Researcher: The target is the DNA-binding transcriptional regulator Cro.

Its sequence is: MSQTSTFQSLVGYFGTQIKTAELLKVDQATVSGWVRGKHGMSPAVALRAQKLTGGAFTAAQLCPSVFTEPPLDEVASQ

The starting minibinder is: SEEELVQAGISILRAVADYVGLEEEAEKKIREFLRAYRREKRRNGGRISERALRRLISRHGYRAKNELERLAAAQ

The predicted pose of the binder on its target:
Amino acid sequence: MSQTSTFQSLVGYFGTQIKTAELLKVDQATVSGWVRGKHGMSPAVALRAQKLTGGAFTAAQLCPSVFTEPPLDEVASQ
Amino acid sequence: SEEELVQAGISILRAVADYVGLEEEAEKKIREFLRAYRREKRRNGGRISERALRRLISRHGYRAKNELERLAAAQ
């Protein structure tokens, strides 16, 4: 599953891209960029989304480059 | 840049502490991160690759989230 599918689901959780942008305190263009795969979600926004969704979406799902759980010597994500 | 990545690491740790509601813990986690960053540079002749710095940021961000979530839950 691509990460864009996860972001599409997040937008559906909040209802619209406009509402998602408002709740996550980002521009709508930023939300569009997530859904289109143009760029990733920042760690701070991922944490905010986890909090606002009560854990339905986790920071690890939304920003895996920072919040993956593998211990020492994990394979670097790009 | 290296400077931008260090600031990103600091910002992540503040965001984690704020997210769990233990904002006072941010400085402690930042000090731990910066100490590890300086140690890594010392081990590598005063240099650190972008990949190594990103790995350090991810490790400290992940550990801080887990530790502070557990601390907050114990309150």

Where is the site?

Modeller: It spans Cro's helical residues P43, A44, L47, Q50, K51 and S65 to F67, then the loop from T68 onward. Every structure and outcome here is computed, not measured.

Researcher: The first trial is R59→H in binder helix 3, where arginine has no steady target contact. Tighter, looser or the same?

Modeller: About the same, by prediction. Histidine only grazes Cro's P70, and binder Y62 gains a hydrogen bond to Cro's E69, apparently adding little. The working design keeps arginine.

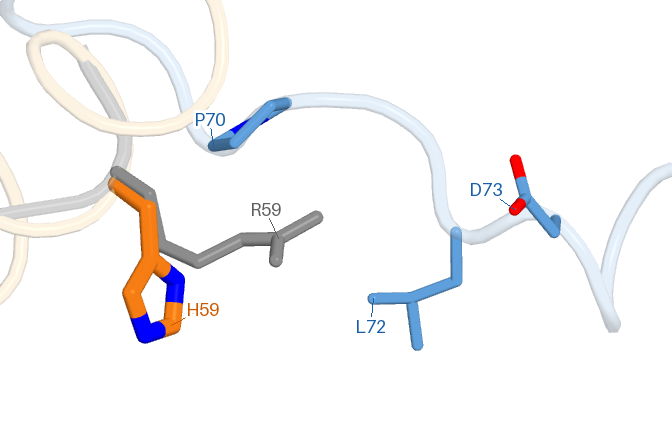
R59→H, with the old side chain gray, the new one orange, and Cro's P70, L72 and D73 blue. Here and below, any dashes link polar atoms that lie close in one sampled model; the text follows the consensus of the predictions, so the two can differ.

Researcher: Binder S58, in helix 3, hydrogen-bonds to the backbone of Cro's S65. Does S58→F hold on more tightly?

Modeller: Seemingly not; its predicted grip loosens greatly, with no reliable placement. Phenylalanine lacks the hydroxyl and probably crowds the target backbone.

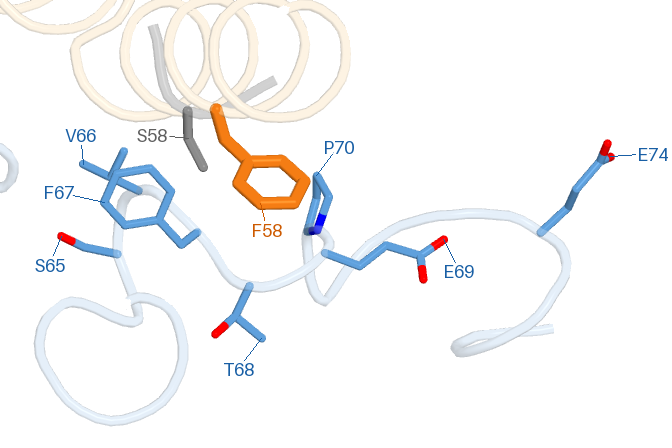
S58→F beside Cro's S65 to P70.

Researcher: Binder A15, in helix 1, rests against Cro's A44. Does A15→Q hurt or help?

Modeller: It hurts predicted binding badly, leaving no convincing complex. A spot that fits a methyl group probably cannot accommodate glutamine.

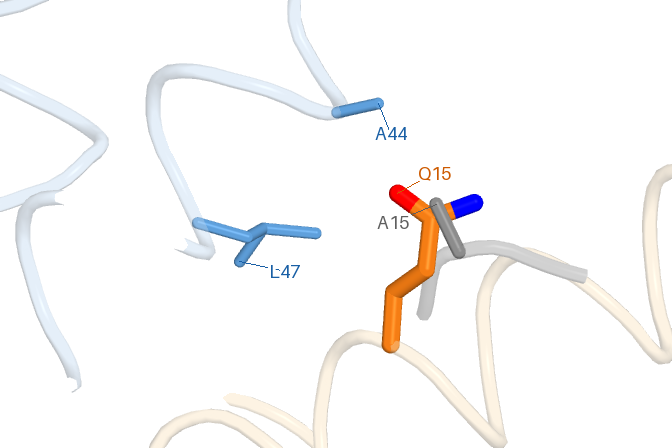
A15→Q near Cro's A44 and L47.

Researcher: Rate V16→M + Y62→H. Both original residues, from helices 1 and 3, touch Cro's F67, and the tyrosine also meets its T68 and E69.

Modeller: Very harmful, the prediction suggests, and the docking becomes uncertain. Methionine may crowd F67 or histidine may cover too little; their effects cannot be separated.

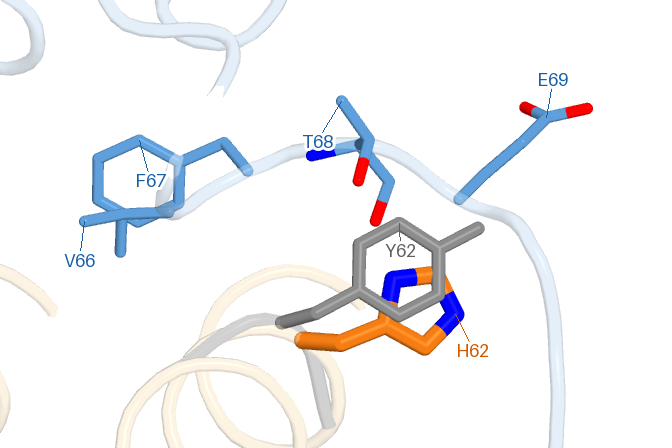
Y62→H, overlaid on the earlier pose, with Cro's V66 to E69.

Researcher: Binder I12, in helix 1, contacts Cro's P43 and V66, while binder R59 has no steady partner. Your verdict on I12→V + R59→N?

Modeller: Much looser, as modelled, without a dependable pose. Shortening isoleucine may weaken nonpolar packing, though asparagine could share the blame.

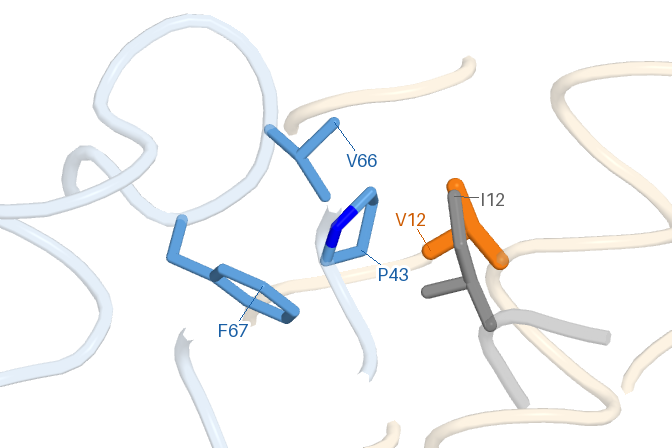
I12→V near Cro's P43, V66 and F67.

Researcher: Does A15→M, replacing the alanine against Cro's A44, grip more tightly?

Modeller: Seemingly not; predicted binding is far weaker, with no settled arrangement. Polar glutamine and nonpolar methionine both fail, which points to size.

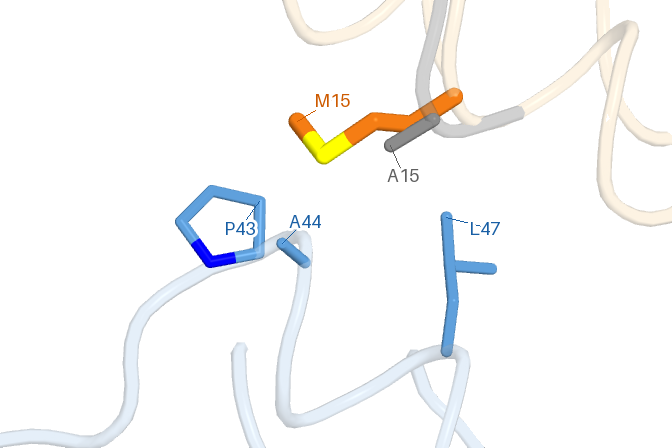
A15→M beside Cro's P43, A44 and L47.

Researcher: Binder Y19, in helix 1, lies against Cro's L47 and K51 and hydrogen-bonds to its Q50. Does Y19→N help or hurt?

Modeller: It hurts greatly in the prediction, and no trustworthy pose emerges. Asparagine probably lacks both the ring's packing surface and the reach to Q50.

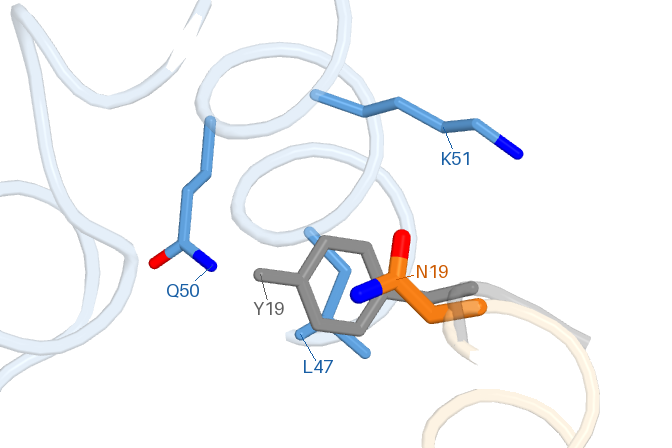
Y19→N with Cro's L47, Q50 and K51.

Researcher: Rate S58→V + Y62→F. The serine bonds to Cro's S65 backbone, and the tyrosine lies along its F67 to E69.

Modeller: Most likely very harmful to binding, as computed, with the placement unresolved. Both mutations remove a hydroxyl. Serine's is the likelier loss, given its hydrogen bond, but neither is isolated.

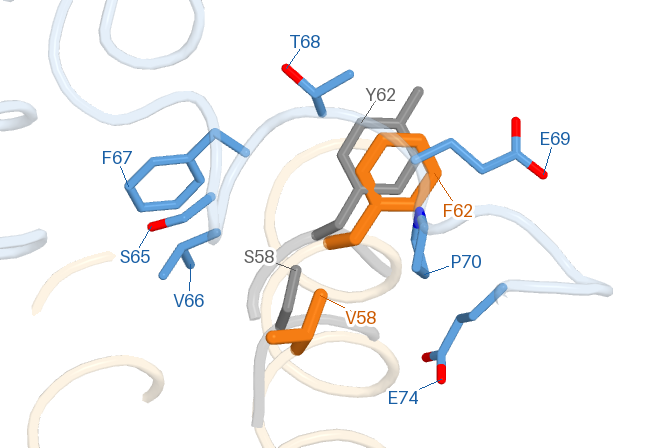
S58→V + Y62→F alongside Cro's S65 to P70.

Researcher: Binder G61, in helix 3, just brushes Cro's F67. Is G61→A tighter, looser or the same?

Modeller: Much tighter, by prediction, and it joins the working design. Alanine lightly touches Cro's V66 and F67, which hardly explains so large a gain. It may also steady the helix, since alanine favors helices more than glycine does.

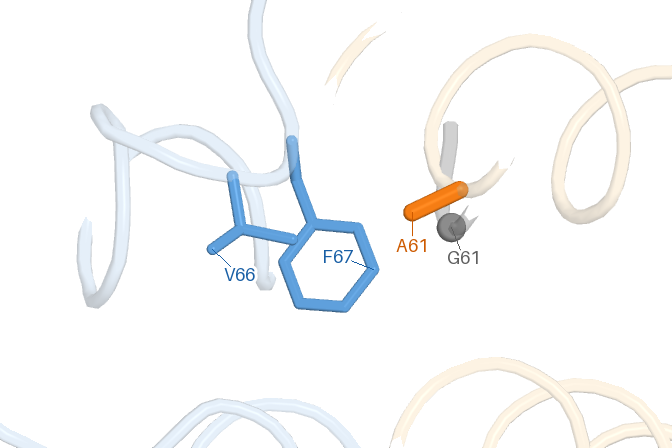
G61→A next to Cro's V66 and F67.

Researcher: Binder A15 meets Cro's A44. Binder K65, in helix 3, lies against Cro's L47 and F67 and now hydrogen-bonds to its Q50. Does A15→I + K65→D hold more tightly?

Modeller: Seemingly not; the modelled grip is far looser, with no credible docking. Isoleucine may be too bulky, and aspartate lacks lysine's long hydrocarbon stem. Either could suffice.

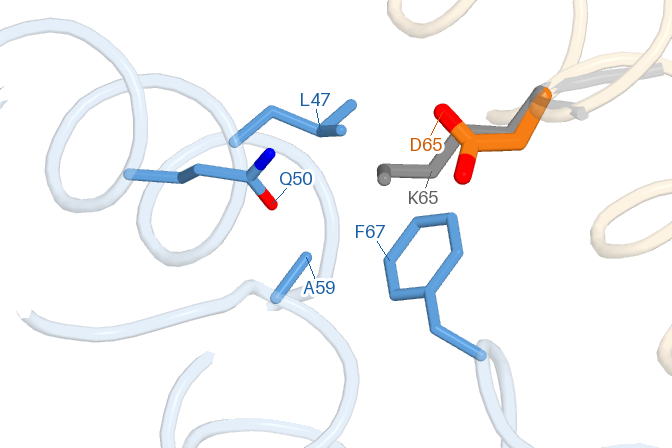
K65→D, overlaid on the earlier pose, near Cro's L47, Q50 and F67.

Researcher: Say whether I12→T hurts or helps, given that isoleucine touches Cro's P43 and V66.

Modeller: It hurts predicted binding. Threonine keeps P43 but loses V66, and binder K65 loses its bond to Cro's Q50. The smaller, more polar side chain probably covers this nonpolar patch less well.

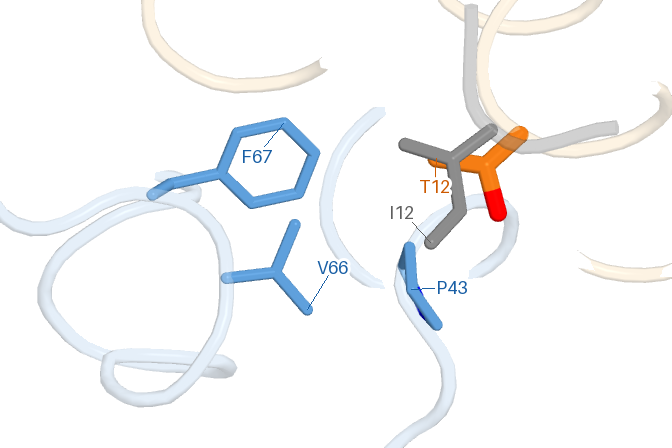
I12→T facing Cro's P43, V66 and F67.

Researcher: Binder S58 now bonds to the backbone of Cro's S65 and V66 and nestles against its V66 and P70. Binder R59 also touches P70. Rate S58→I + R59→L.

Modeller: Very harmful, going by the prediction. Isoleucine makes only glancing contacts, while leucine retains P70. Binder R55 gains a salt bridge to Cro's D73 and binder Y62 reaches P70, but losing serine's hydrogen bonds plausibly outweighs both. Leucine's share is unknown.

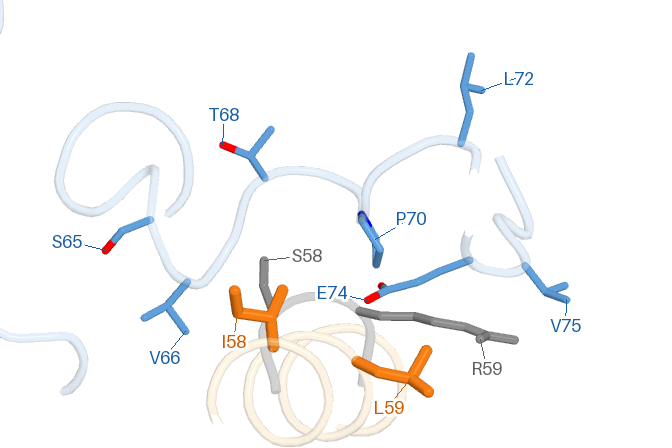
S58→I + R59→L near Cro's S65, V66, T68 and P70.

Researcher: Binder V16 contacts Cro's F67, and the binder's own E69, in helix 3, skims Cro's Q50. Your verdict on V16→E + E69→R?

Modeller: Far looser, as computed, with no clear pose. Burying a charge against F67 is probably costly, though arginine may contribute too.

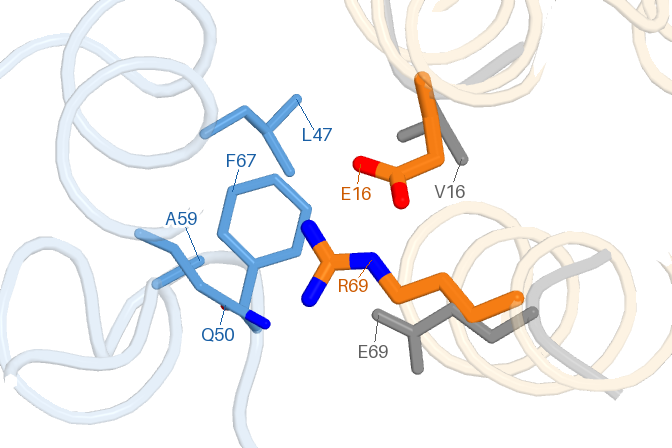
V16→E + E69→R, overlaid on the earlier pose, with Cro's L47, Q50 and F67.

Researcher: Binder V20, in helix 1, has no lasting target contact, and E40, in helix 2, grazes Cro's V75. Does V20→A + E40→V hold on more tightly?

Modeller: Seemingly yes; predicted binding improves, and both enter the working design. Neither new residue contacts Cro steadily in this trial, so the contacts leave the gain unexplained.

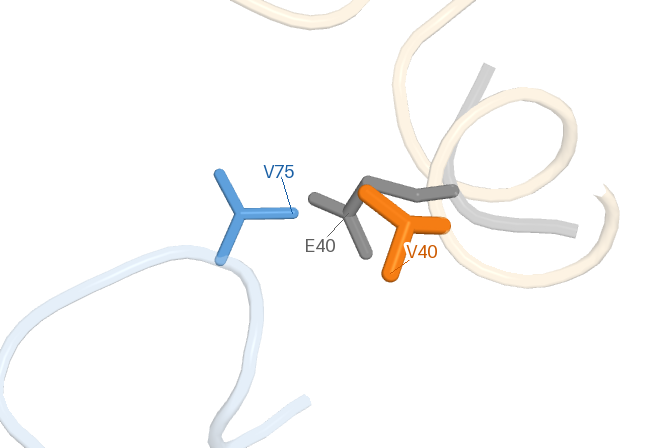
E40→V with Cro's V75.

Researcher: Does K65→L hurt or help? The lysine touches Cro's L47 and F67 and bonds to its Q50.

Modeller: It hurts modelled binding severely. Leucine preserves both packing contacts but loses the hydrogen bond, suggesting that lysine's charged tip matters.

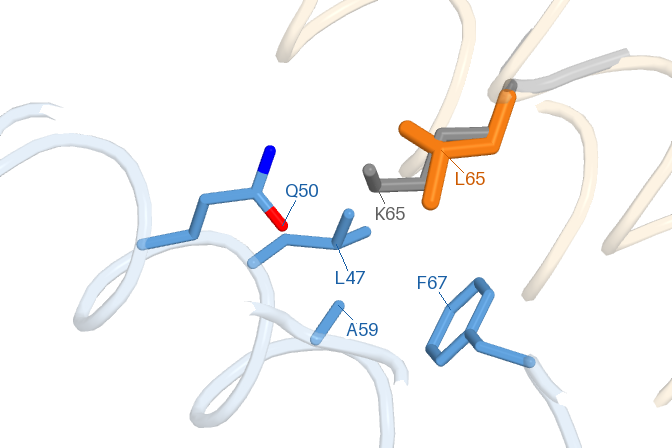
K65→L among Cro's L47, Q50 and F67.

Researcher: Rate A8→F + I12→T, both in helix 1. The alanine has no steady contact, and the isoleucine meets Cro's P43 and V66.

Modeller: Beneficial, the prediction suggests, and the working design takes both. Phenylalanine covers P43 and V66, while threonine touches P43. Since I12→T alone hurts in an earlier design, the ring plausibly compensates, though it is never tried alone.

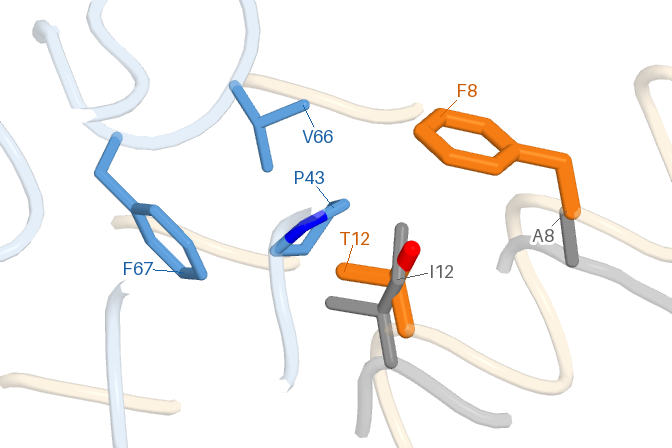
A8→F + I12→T beside Cro's P43, V66 and F67.

Researcher: Binder F8 sits on Cro's P43 and V66, and binder V16 on its F67. Is F8→Y + V16→L tighter, looser or the same?

Modeller: Much looser, by prediction, without a reliable complex. The added hydroxyl may suit the nonpolar patch poorly, or leucine may overfill valine's space.

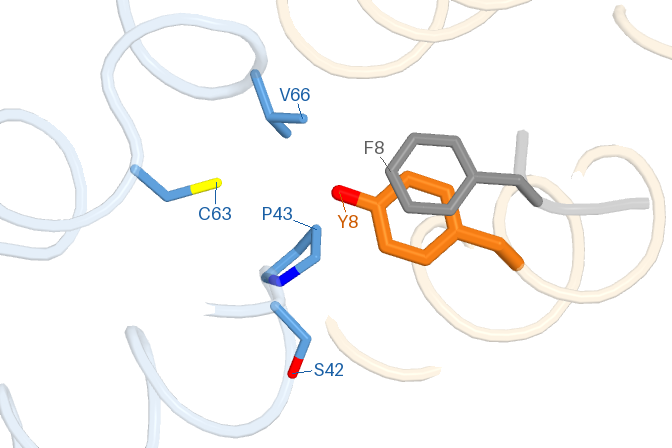
F8→Y near Cro's S42, P43, C63 and V66.

Researcher: Binder F8 covers that same patch, and binder E69 now hydrogen-bonds to Cro's Q50. Does F8→A + E69→D grip more tightly?

Modeller: Seemingly not; its predicted grip loosens sharply. Neither replacement keeps steady contact, probably because both are too short. Binder Y19 and S58 lose backbone hydrogen bonds with Cro's K51 and T68 respectively, and binder V40 loses a contact it now has with Cro's V75. Binder Y62 gains packing against Cro's F67 and P70, apparently too little to compensate.

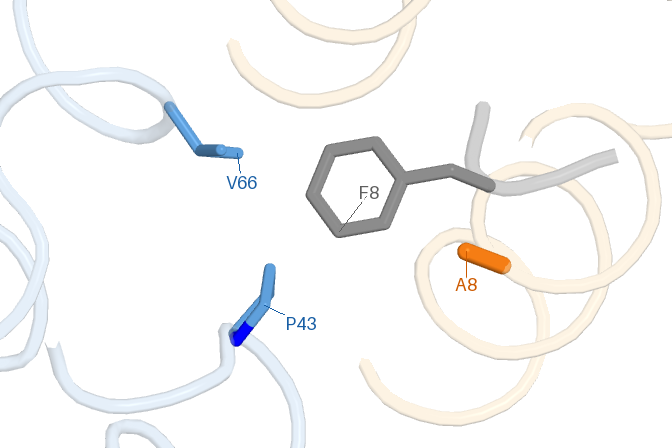
F8→A with Cro's P43 and V66.

Researcher: Which design is best overall?

Modeller: The one carrying A8→F + I12→T + V20→A + E40→V + G61→A, with a confidently modelled interface and far better predicted binding than the start.

Its sequence is: SEEELVQFGISTLRAVADYAGLEEEAEKKIREFLRAYRRVKRRNGGRISERALRRLISRHAYRAKNELERLAAAQ

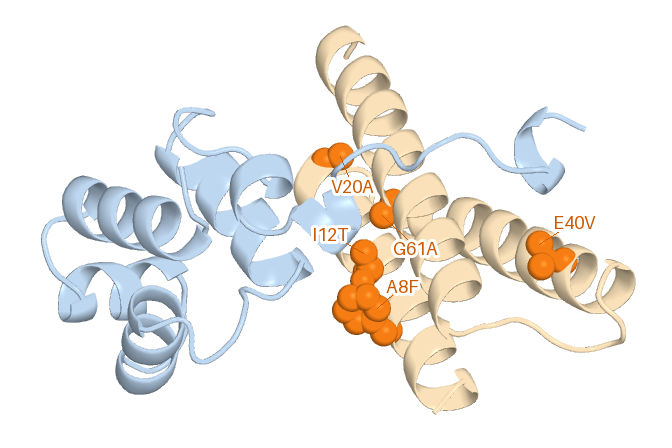
The final complex, with Cro pale blue, the binder pale orange, and side chains that differ from the start as orange spheres.

Researcher: What does this target want from a binder?

Modeller: The predictions favor closely fitted nonpolar packing supported by hydrogen bonds. On binder helix 1, that means aromatic F8 over Cro's P43 and V66, with T12 tolerated beside it, small A15 against Cro's A44, and compact V16 against its F67. Binder Y19 supplies a ring for Cro's L47 and K51 and a hydrogen bond for its Q50.

On helix 3, they favor the small hydroxyl of S58 for Cro's backbone, alanine over glycine at 61 beside Cro's F67, and the ring of Y62 along its T68 and E69. The long, polar-tipped binder residues K65 and E69 both reach Cro's Q50, while binder R59 pairs with its D73.

They argue against enlarging binder position 15, putting hydrophobic groups at 58, shortening Y19 or removing the amine of K65. Replacing binder V16 with anything larger or charged also looks risky, although that evidence comes only from paired mutations.